The target is the bacterial toxin HicA.

Target sequence: MRDADKILEQMRREPANVRFADLYKICEAYFGTPRQRGSSHAVFKTPWPGDPRINIQADKGKAKAYQVRQVLLALDKLERMHRER

Starting nanobody, numbered sequentially along the chain: QVQLVESGGGLVQAGGSLRLSCAASGFTESILAMRWYRQAPGKEREWVAAIILSRGSTYYADSVKGRFTISRDNAKNTVYLQMNSLKPEDTAVYYCNVIDLANPDPGDYYWGQGTQVTVSA

Structure prediction before any mutation:
């Protein structure tokens, strides 16, 4: 629990300082197996059409800050959908 | 020293039910999620369901929504997959795994031998 919350807090506090591996694992937990994967990128399917989409890329082992923010938006949307059901 | 043991598979007629279990040991607070996957003959392994341990929230592939339910026993790090209204296309070997934040390699999972589910027409 705390380790997952630490990564989510880091994504919010310092989106430019998030390891790609950590972001990948967060995305995989919430959205499942990526539909496309390379050594330095992954694309995940979402349960909604359109935005936000989940495409993450590594830059020197770190995730790109704007993609970290997009994942946070996607997690917020997923949580809202979970509550409404 | 992570250990995952799947059980509960079997042969069942279409429309029937099975309950799969996945017992996990050797994990710490770094475990983000426990998940079920399945692999049918000649197909790629596909994600089925997940439970986020910190929040208890659950997520499902579209193909199983409304029919399958993932749940957990907090005391034993055990998750279950209740499979109802089974169809022949649910026939597969079912695997569980964990997403462990302590593992440095993305996408590197422990996969056990799985448990066979066979649904006859």
């Amino acid at each position: 629990m705390r380790d997952a919350d630490k990564i989510l807090e880091q994504m919010r506090r310092e989106p430019a300082n998030v390891r790609f591996a950590d972001l990948y694992k967060i995305c995989e937990a919430y959205f499942g197996t990526p539909r496309q994967r390379g050594s330095s990128h992954a694309v995940f399917k979402t349960p909604w059409p359109g935005d936000p989409r989940i495409n993450i890329q590594a830059d020197k082992g770190k995730a790109k800050a704007y993609q970290v923010r997009q994942v946070l938006l996607a997690l917020d949307k997923l949580e809202r959908m979970h509550r409404e059901r | 020293q992570v250990q995952l043991v799947e059980s509960g598979g079997g042969l069942v007629q279409a429309g029937g039910s099975l309950r799969l279990s996945c017992a996990a040991s050797g994990f710490t607070e770094s475990i983000l999620a426990m998940r079920w996957y399945r692999q049918a003959p000649g197909k790629e392994r596909e994600w089925v369901a997940a439970i986020i341990l910190s929040r208890g929230s659950t997520y499902y592939a579209d193909s199983v929504k409304g029919r399958f339910t993932i749940s957990r026993d907090n005391a034993k790090n055990t998750v279950y997959l209740q499979m109802n209204s089974l169809k022949p296309e649910d026939t597969a070997v079912y695997y569980c795994n964990v997403i462990d934040l302590a593992n440095p390699d993305p996408g590197d999972y422990y996969w056990g031998q799985g448990t066979q589910v066979t649904v006859s027409a």

All structures and binding outcomes here are computed predictions, with no affinity measurements behind them.

Problem: Should I prioritize I31Y when choosing which binders to make?

Solution: No, predicted binding falls relative to the starting design. The binder's Ile31, in CDR1, has no stable contact with the target, and the tyrosine mutant cannot be placed reliably. Lost contacts do not explain this, though a bulky ring might disturb the loop.

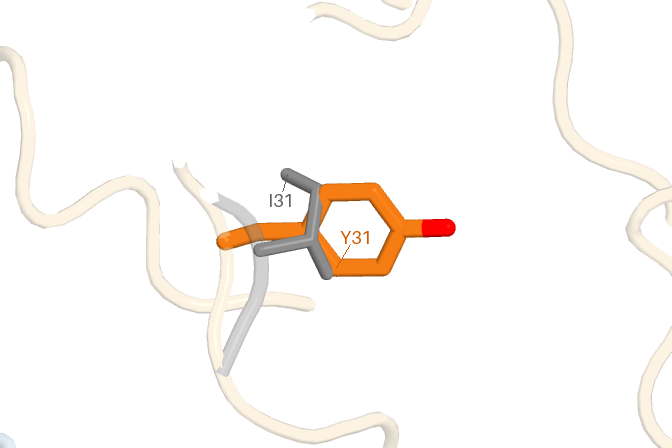
I31Y on the earlier pose, with the old side chain gray and the new one orange; target residues, blue in close-ups, are too distant to appear. These views use one predicted model apiece and draw its polar contacts as dashes; some don't hold up in repeat predictions, and the text doesn't count them.

Problem: What is the binding outcome of G107N/Y109K?

Solution: A predicted reduction. In CDR3, Gly107 only grazes the target's Tyr24, Glu28 and Arg37, while Tyr109 lies against target Glu28 and hydrogen-bonds to it. The mutant's pose is uncertain. Lysine may be a poor substitute for the ring despite its complementary charge, or the loop may need glycine's flexibility.

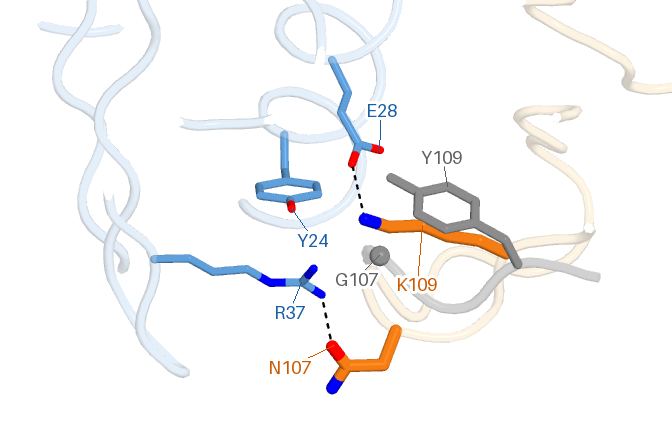
G107N/Y109K with target Tyr24, Glu28 and Arg37.

Problem: If we make R35Y, do we lose affinity?

Solution: Yes, predicted affinity falls. The binder's Arg35, in CDR1, rests against target Glu28 and forms a salt bridge with it. Tyrosine puts a rigid, uncharged ring in its place, and no dependable pose emerges. Either the lost charge or the new shape could be responsible.

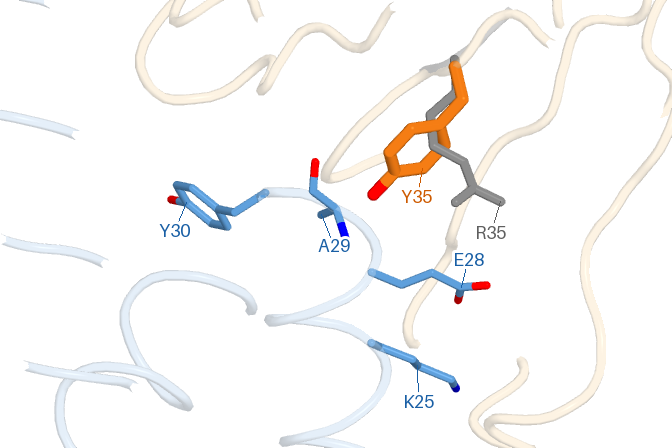
R35Y on the earlier pose, with target Lys25, Glu28, Ala29 and Tyr30.

Problem: How would L32I change the binder's engagement with the target?

Solution: It weakens predicted engagement. Leu32 of CDR1 nestles among the target's helical residues Ala4, Lys25, Ile26 and Ala29. Isoleucine is just as large and hydrophobic but branches nearer the backbone, and the mutant's placement is unclear. This patch seems sensitive to shape.

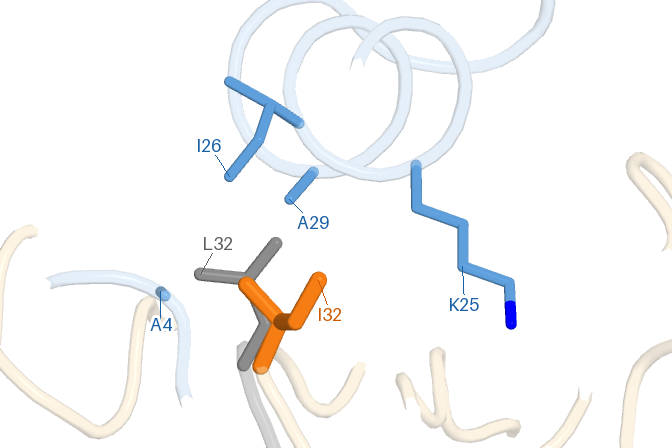
L32I with target Ala4, Lys25, Ile26 and Ala29.

Problem: Is the S57R/I99L mutant a weaker or stronger partner for the target?

Solution: Weaker, the prediction suggests. Ser57 in CDR2 makes no lasting contact, whereas Ile99 in CDR3 sits against target Lys25, Glu28 and Ala29. The mutant has no trustworthy pose. Leucine may fit that helix less well, but the added arginine could also be at fault.

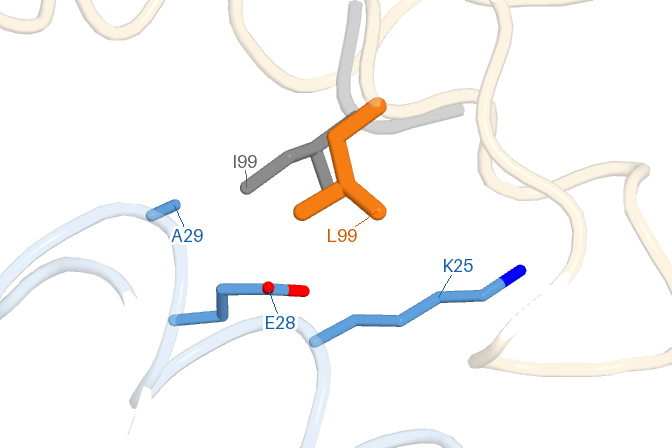
I99L with target Lys25, Glu28 and Ala29.

Problem: Should I prioritize D105E for synthesis?

Solution: Yes, predicted binding rises, and this mutant becomes the best design so far. Asp105 in CDR3 just brushes target Lys25. Glutamate keeps the charge on a longer side chain but makes no stable target contact, and the binder's Arg35 stops packing against target Glu28. The contacts do not account for the gain. Later mutants carry D105E unless that position is edited again.

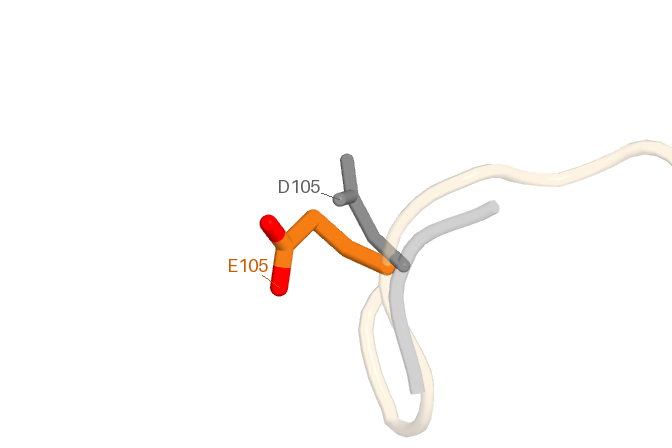
D105E, with no target residue near enough to draw.

Problem: What does E29S/E105G do to binding?

Solution: It brings a large predicted reduction from the best design so far. Glu29 in CDR1 only skims target Met1, and the binder's Glu105 has no steady partner, yet the mutant cannot be placed with confidence. Losing both negative charges might matter, as might loosening CDR3 with glycine.

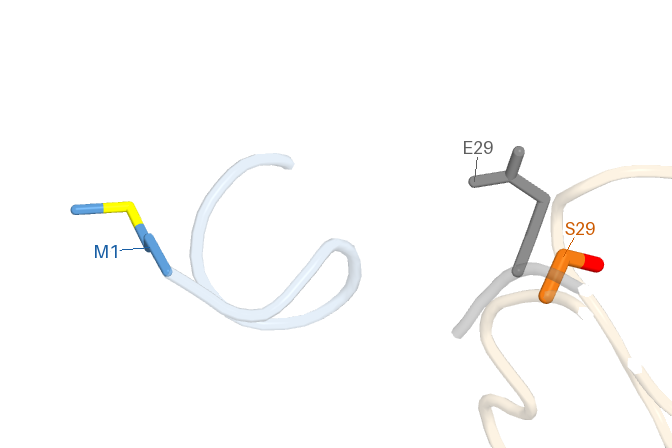
E29S with target Met1.

Problem: If we make I52P/Y109K, do we lose affinity?

Solution: Yes, predicted affinity falls sharply. Ile52 in CDR2 covers target Ala29 and Tyr30, and the binder's Tyr109 both packs and hydrogen-bonds with target Glu28. No reliable pose remains. Proline shortens the hydrophobic reach and constrains the backbone, while lysine removes the ring, so either could contribute.

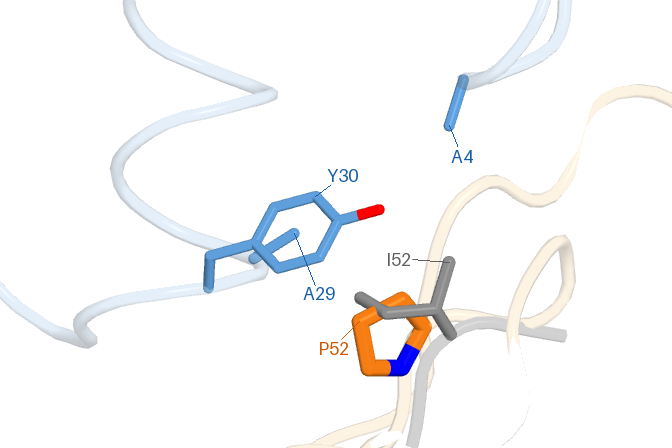
I52P with target Ala4, Ala29 and Tyr30.

Problem: How would E29S alone change engagement with the target?

Solution: It leaves predicted engagement about the same and is not kept. The binder's Ser29 grazes target Met1 just as glutamate does, so the charge seems dispensable here. The earlier E29S/E105G loss therefore probably comes from E105G or from the pairing.

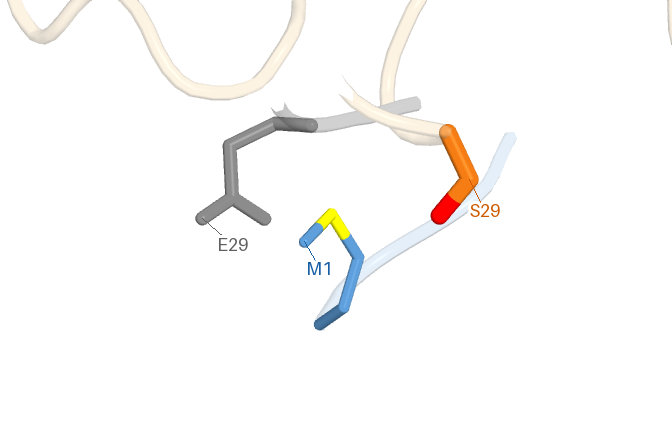
E29S with target Met1, the old binder laid onto the new pose.

Problem: Is the L101A mutant a weaker or stronger partner?

Solution: Much weaker, by prediction. In the best design so far, Leu101 of CDR3 lies against target Arg2, Asp3 and Ile7, with backbone hydrogen bonds to target Arg2 and Lys25. The alanine mutant finds no convincing pose. Alanine could still make backbone bonds, so leucine's hydrophobic bulk is probably what holds this stretch in place.

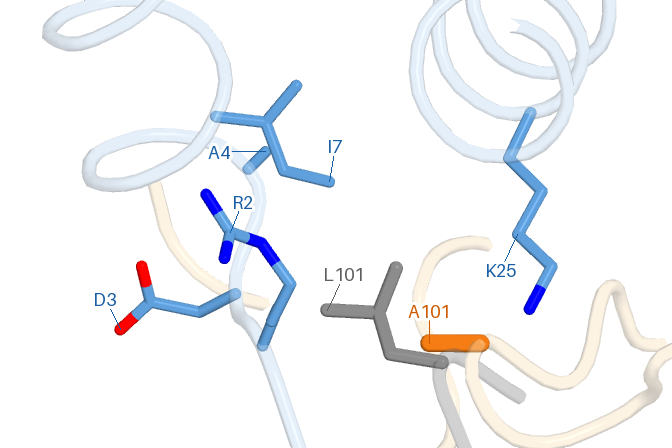
L101A with target Arg2, Asp3, Ala4, Ile7 and Lys25.

Problem: Does N103L deserve priority among the binders to make?

Solution: Not particularly; predicted binding is essentially unchanged, and the best design so far stands. Asparagine and leucine at this CDR3 position make the same backbone hydrogen bond to target Lys25, which may explain why a polar-to-hydrophobic swap is tolerated. The binder's Arg35 regains its packing on target Glu28, with no evident benefit.

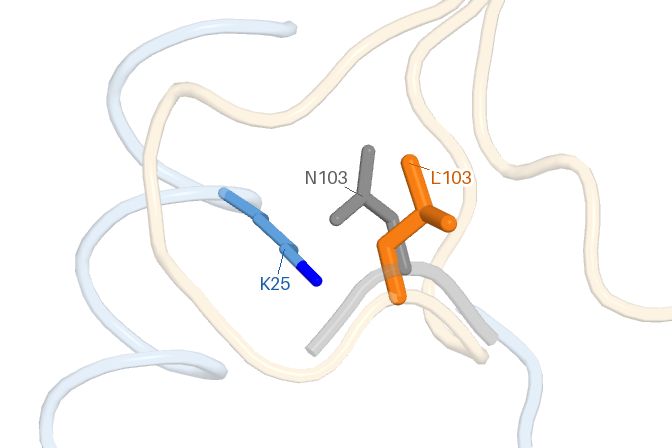
N103L with target Lys25.

Problem: What is the binding outcome of S30L/I99W?

Solution: A large predicted reduction. Ser30 in CDR1 contacts target Met1 and hydrogen-bonds to the backbone of target Arg2, while the binder's Ile99 sits on target Lys25, Glu28 and Ala29. The mutant's pose is unresolved. Leucine lacks serine's hydroxyl and tryptophan may crowd the helix, but their effects cannot be separated.

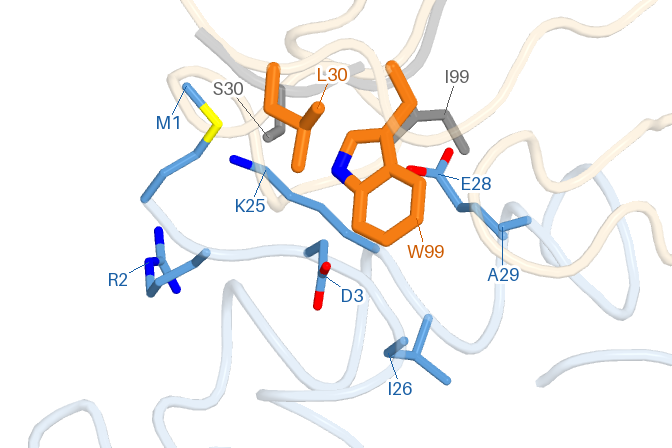
S30L/I99W on the earlier pose, with target Met1, Arg2, Asp3, Lys25, Ile26, Glu28 and Ala29.

Problem: Does making I52V/L101M cost us affinity?

Solution: Yes, predicted affinity drops. Valine shortens the binder's Ile52, which covers target Ala29 and Tyr30. Methionine replaces the branched Leu101, which lies against target Arg2, Asp3 and Ile7, with a more flexible chain. Both edits are conservative, yet the pose becomes doubtful, suggesting that at least one site needs a close fit.

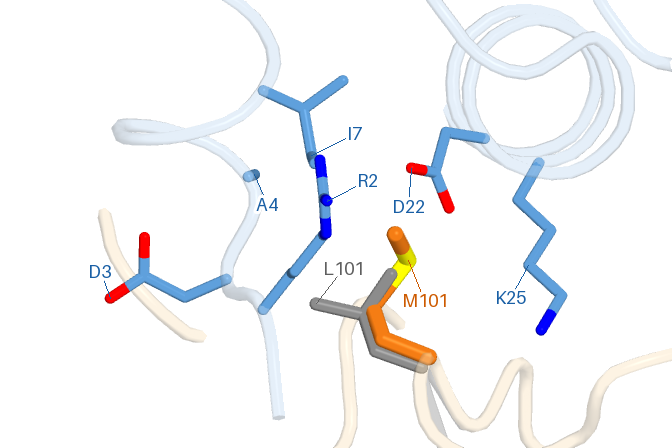
L101M with target Arg2, Asp3, Ala4, Ile7, Asp22 and Lys25.

Problem: How would E29S/R35G change the binder's engagement?

Solution: It weakens predicted engagement. In the best design so far, the binder's Glu29 and Arg35 make only glancing contact with target Met1 and Glu28, respectively. The mutant has no dependable pose, which losing such light contacts hardly explains. Since E29S alone is neutral, R35G or the combination is the likely cause.

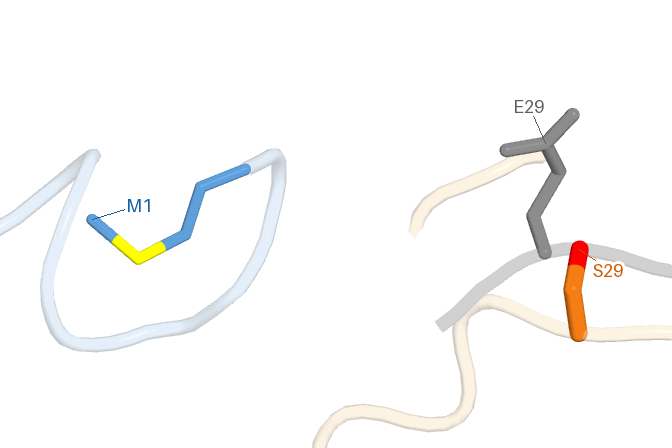
E29S with target Met1.

Problem: Is the Y59I/P106W mutant a weaker or stronger partner?

Solution: Far weaker, in the model. Tyr59 in CDR2 leans on target Tyr30 and Leu78 and hydrogen-bonds to target Glu79. Pro106 in CDR3 rests on target Ala21 and Tyr24. The mutant cannot be positioned reliably. Isoleucine gives up the ring and hydroxyl, while tryptophan trades proline's rigidity for bulk, and either might spoil the fit.

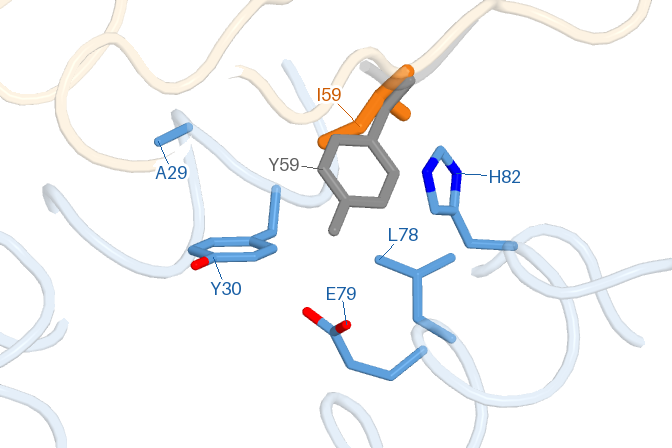
Y59I on the earlier pose, with target Ala29, Tyr30, Leu78, Glu79 and His82.

Problem: Should I put L32K high on the list to make?

Solution: No, predicted binding falls steeply. The binder's Leu32 fills the largely nonpolar patch formed by target Ala4, Lys25, Ile26 and Ala29, and no credible pose is found with lysine. Burying a positive charge beside target Lys25 is probably costly. Together with L32I, this suggests the site needs both leucine's hydrophobicity and its shape.

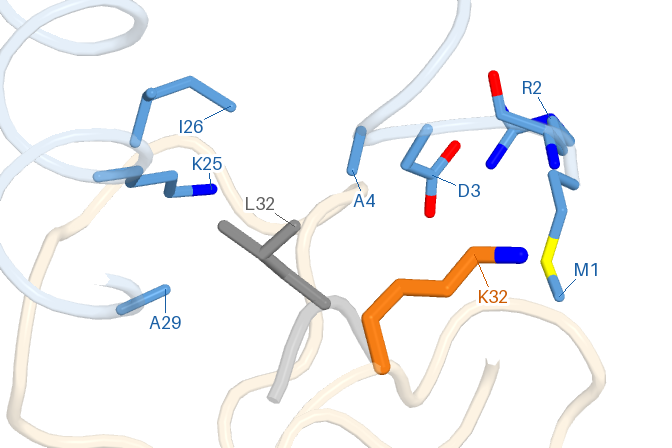
L32K with target Met1, Arg2, Asp3, Ala4, Lys25, Ile26 and Ala29.

Problem: What is the binding outcome of R35G/N103L?

Solution: A large predicted improvement, making this the best design so far, with both edits carried forward. The binder's Gly35 loses arginine's faint contact with target Glu28, and Leu103 keeps the backbone hydrogen bond to target Lys25.

The larger changes are in the binder's framework. Tyr37 switches its hydrogen bond from target Thr33 to Glu28, and Trp47 gains packing on target Phe31 and a backbone hydrogen bond to target Thr33. Removing the long arginine may let the framework settle closer. However, N103L alone is neutral and R35G loses when paired with E29S, so the gain may depend on this combination.

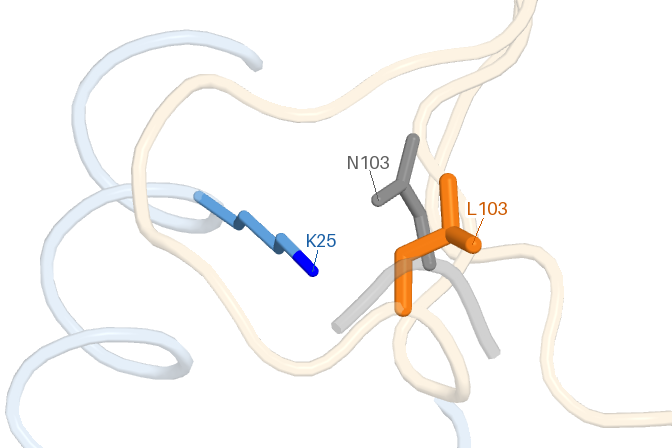
N103L with target Lys25.

Problem: If we make A50V, do we lose affinity?

Solution: Yes, predicted affinity falls sharply. Alanine and valine at this CDR2 position both just brush target Ala29, but the framework contacts change. The binder's Tyr37 returns from target Glu28 to Thr33, and Trp47 loses its hold on target Phe31 and Thr33. The binder's Lys65 also comes against the like-charged target Arg85. Valine's extra bulk may push the framework out of its closer fit.

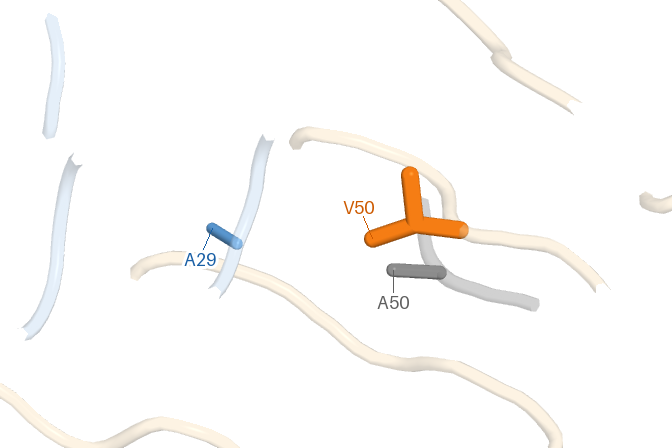
A50V with target Ala29.

The best design overall carries R35G/N103L/D105E. It has a confidently modelled interface and is predicted to bind far better than the start.

Final sequence: QVQLVESGGGLVQAGGSLRLSCAASGFTESILAMGWYRQAPGKEREWVAAIILSRGSTYYADSVKGRFTISRDNAKNTVYLQMNSLKPEDTAVYYCNVIDLALPEPGDYYWGQGTQVTVSA

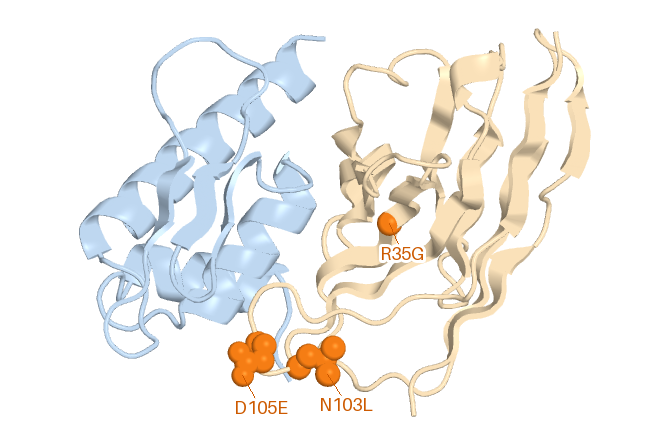
The final complex, with the target pale blue, the binder pale orange and the side chains that differ from the start shown as orange spheres.

The predictions favor a binder that fits closely over HicA's helical stretch from Lys25 to Tyr30 and its nearby N-terminal residues. The clearest needs are leucines at binder positions 32 and 101. Binder Ile52, Tyr59, Ile99, Pro106 and Tyr109 extend the packing and are worth keeping, though they were changed only in paired edits. Target Lys25 takes hydrogen bonds from the CDR3 backbone, and target Glu28 from binder Tyr37 and Tyr109. In the final model, binder Arg55 also forms salt bridges with target Asp5 and Glu79.

The predictions also favor Gly35 together with Leu103, and a small Ala50, a combination that appears to let binder Trp47 reach target Phe31 and Thr33. Glutamate is preferred at binder position 105 for reasons the contacts do not reveal, while position 29 tolerates serine as a lone edit. They argue against charge or altered branching at binder position 32, trimming Leu101, tyrosine at 31 or 35, and added bulk at 50.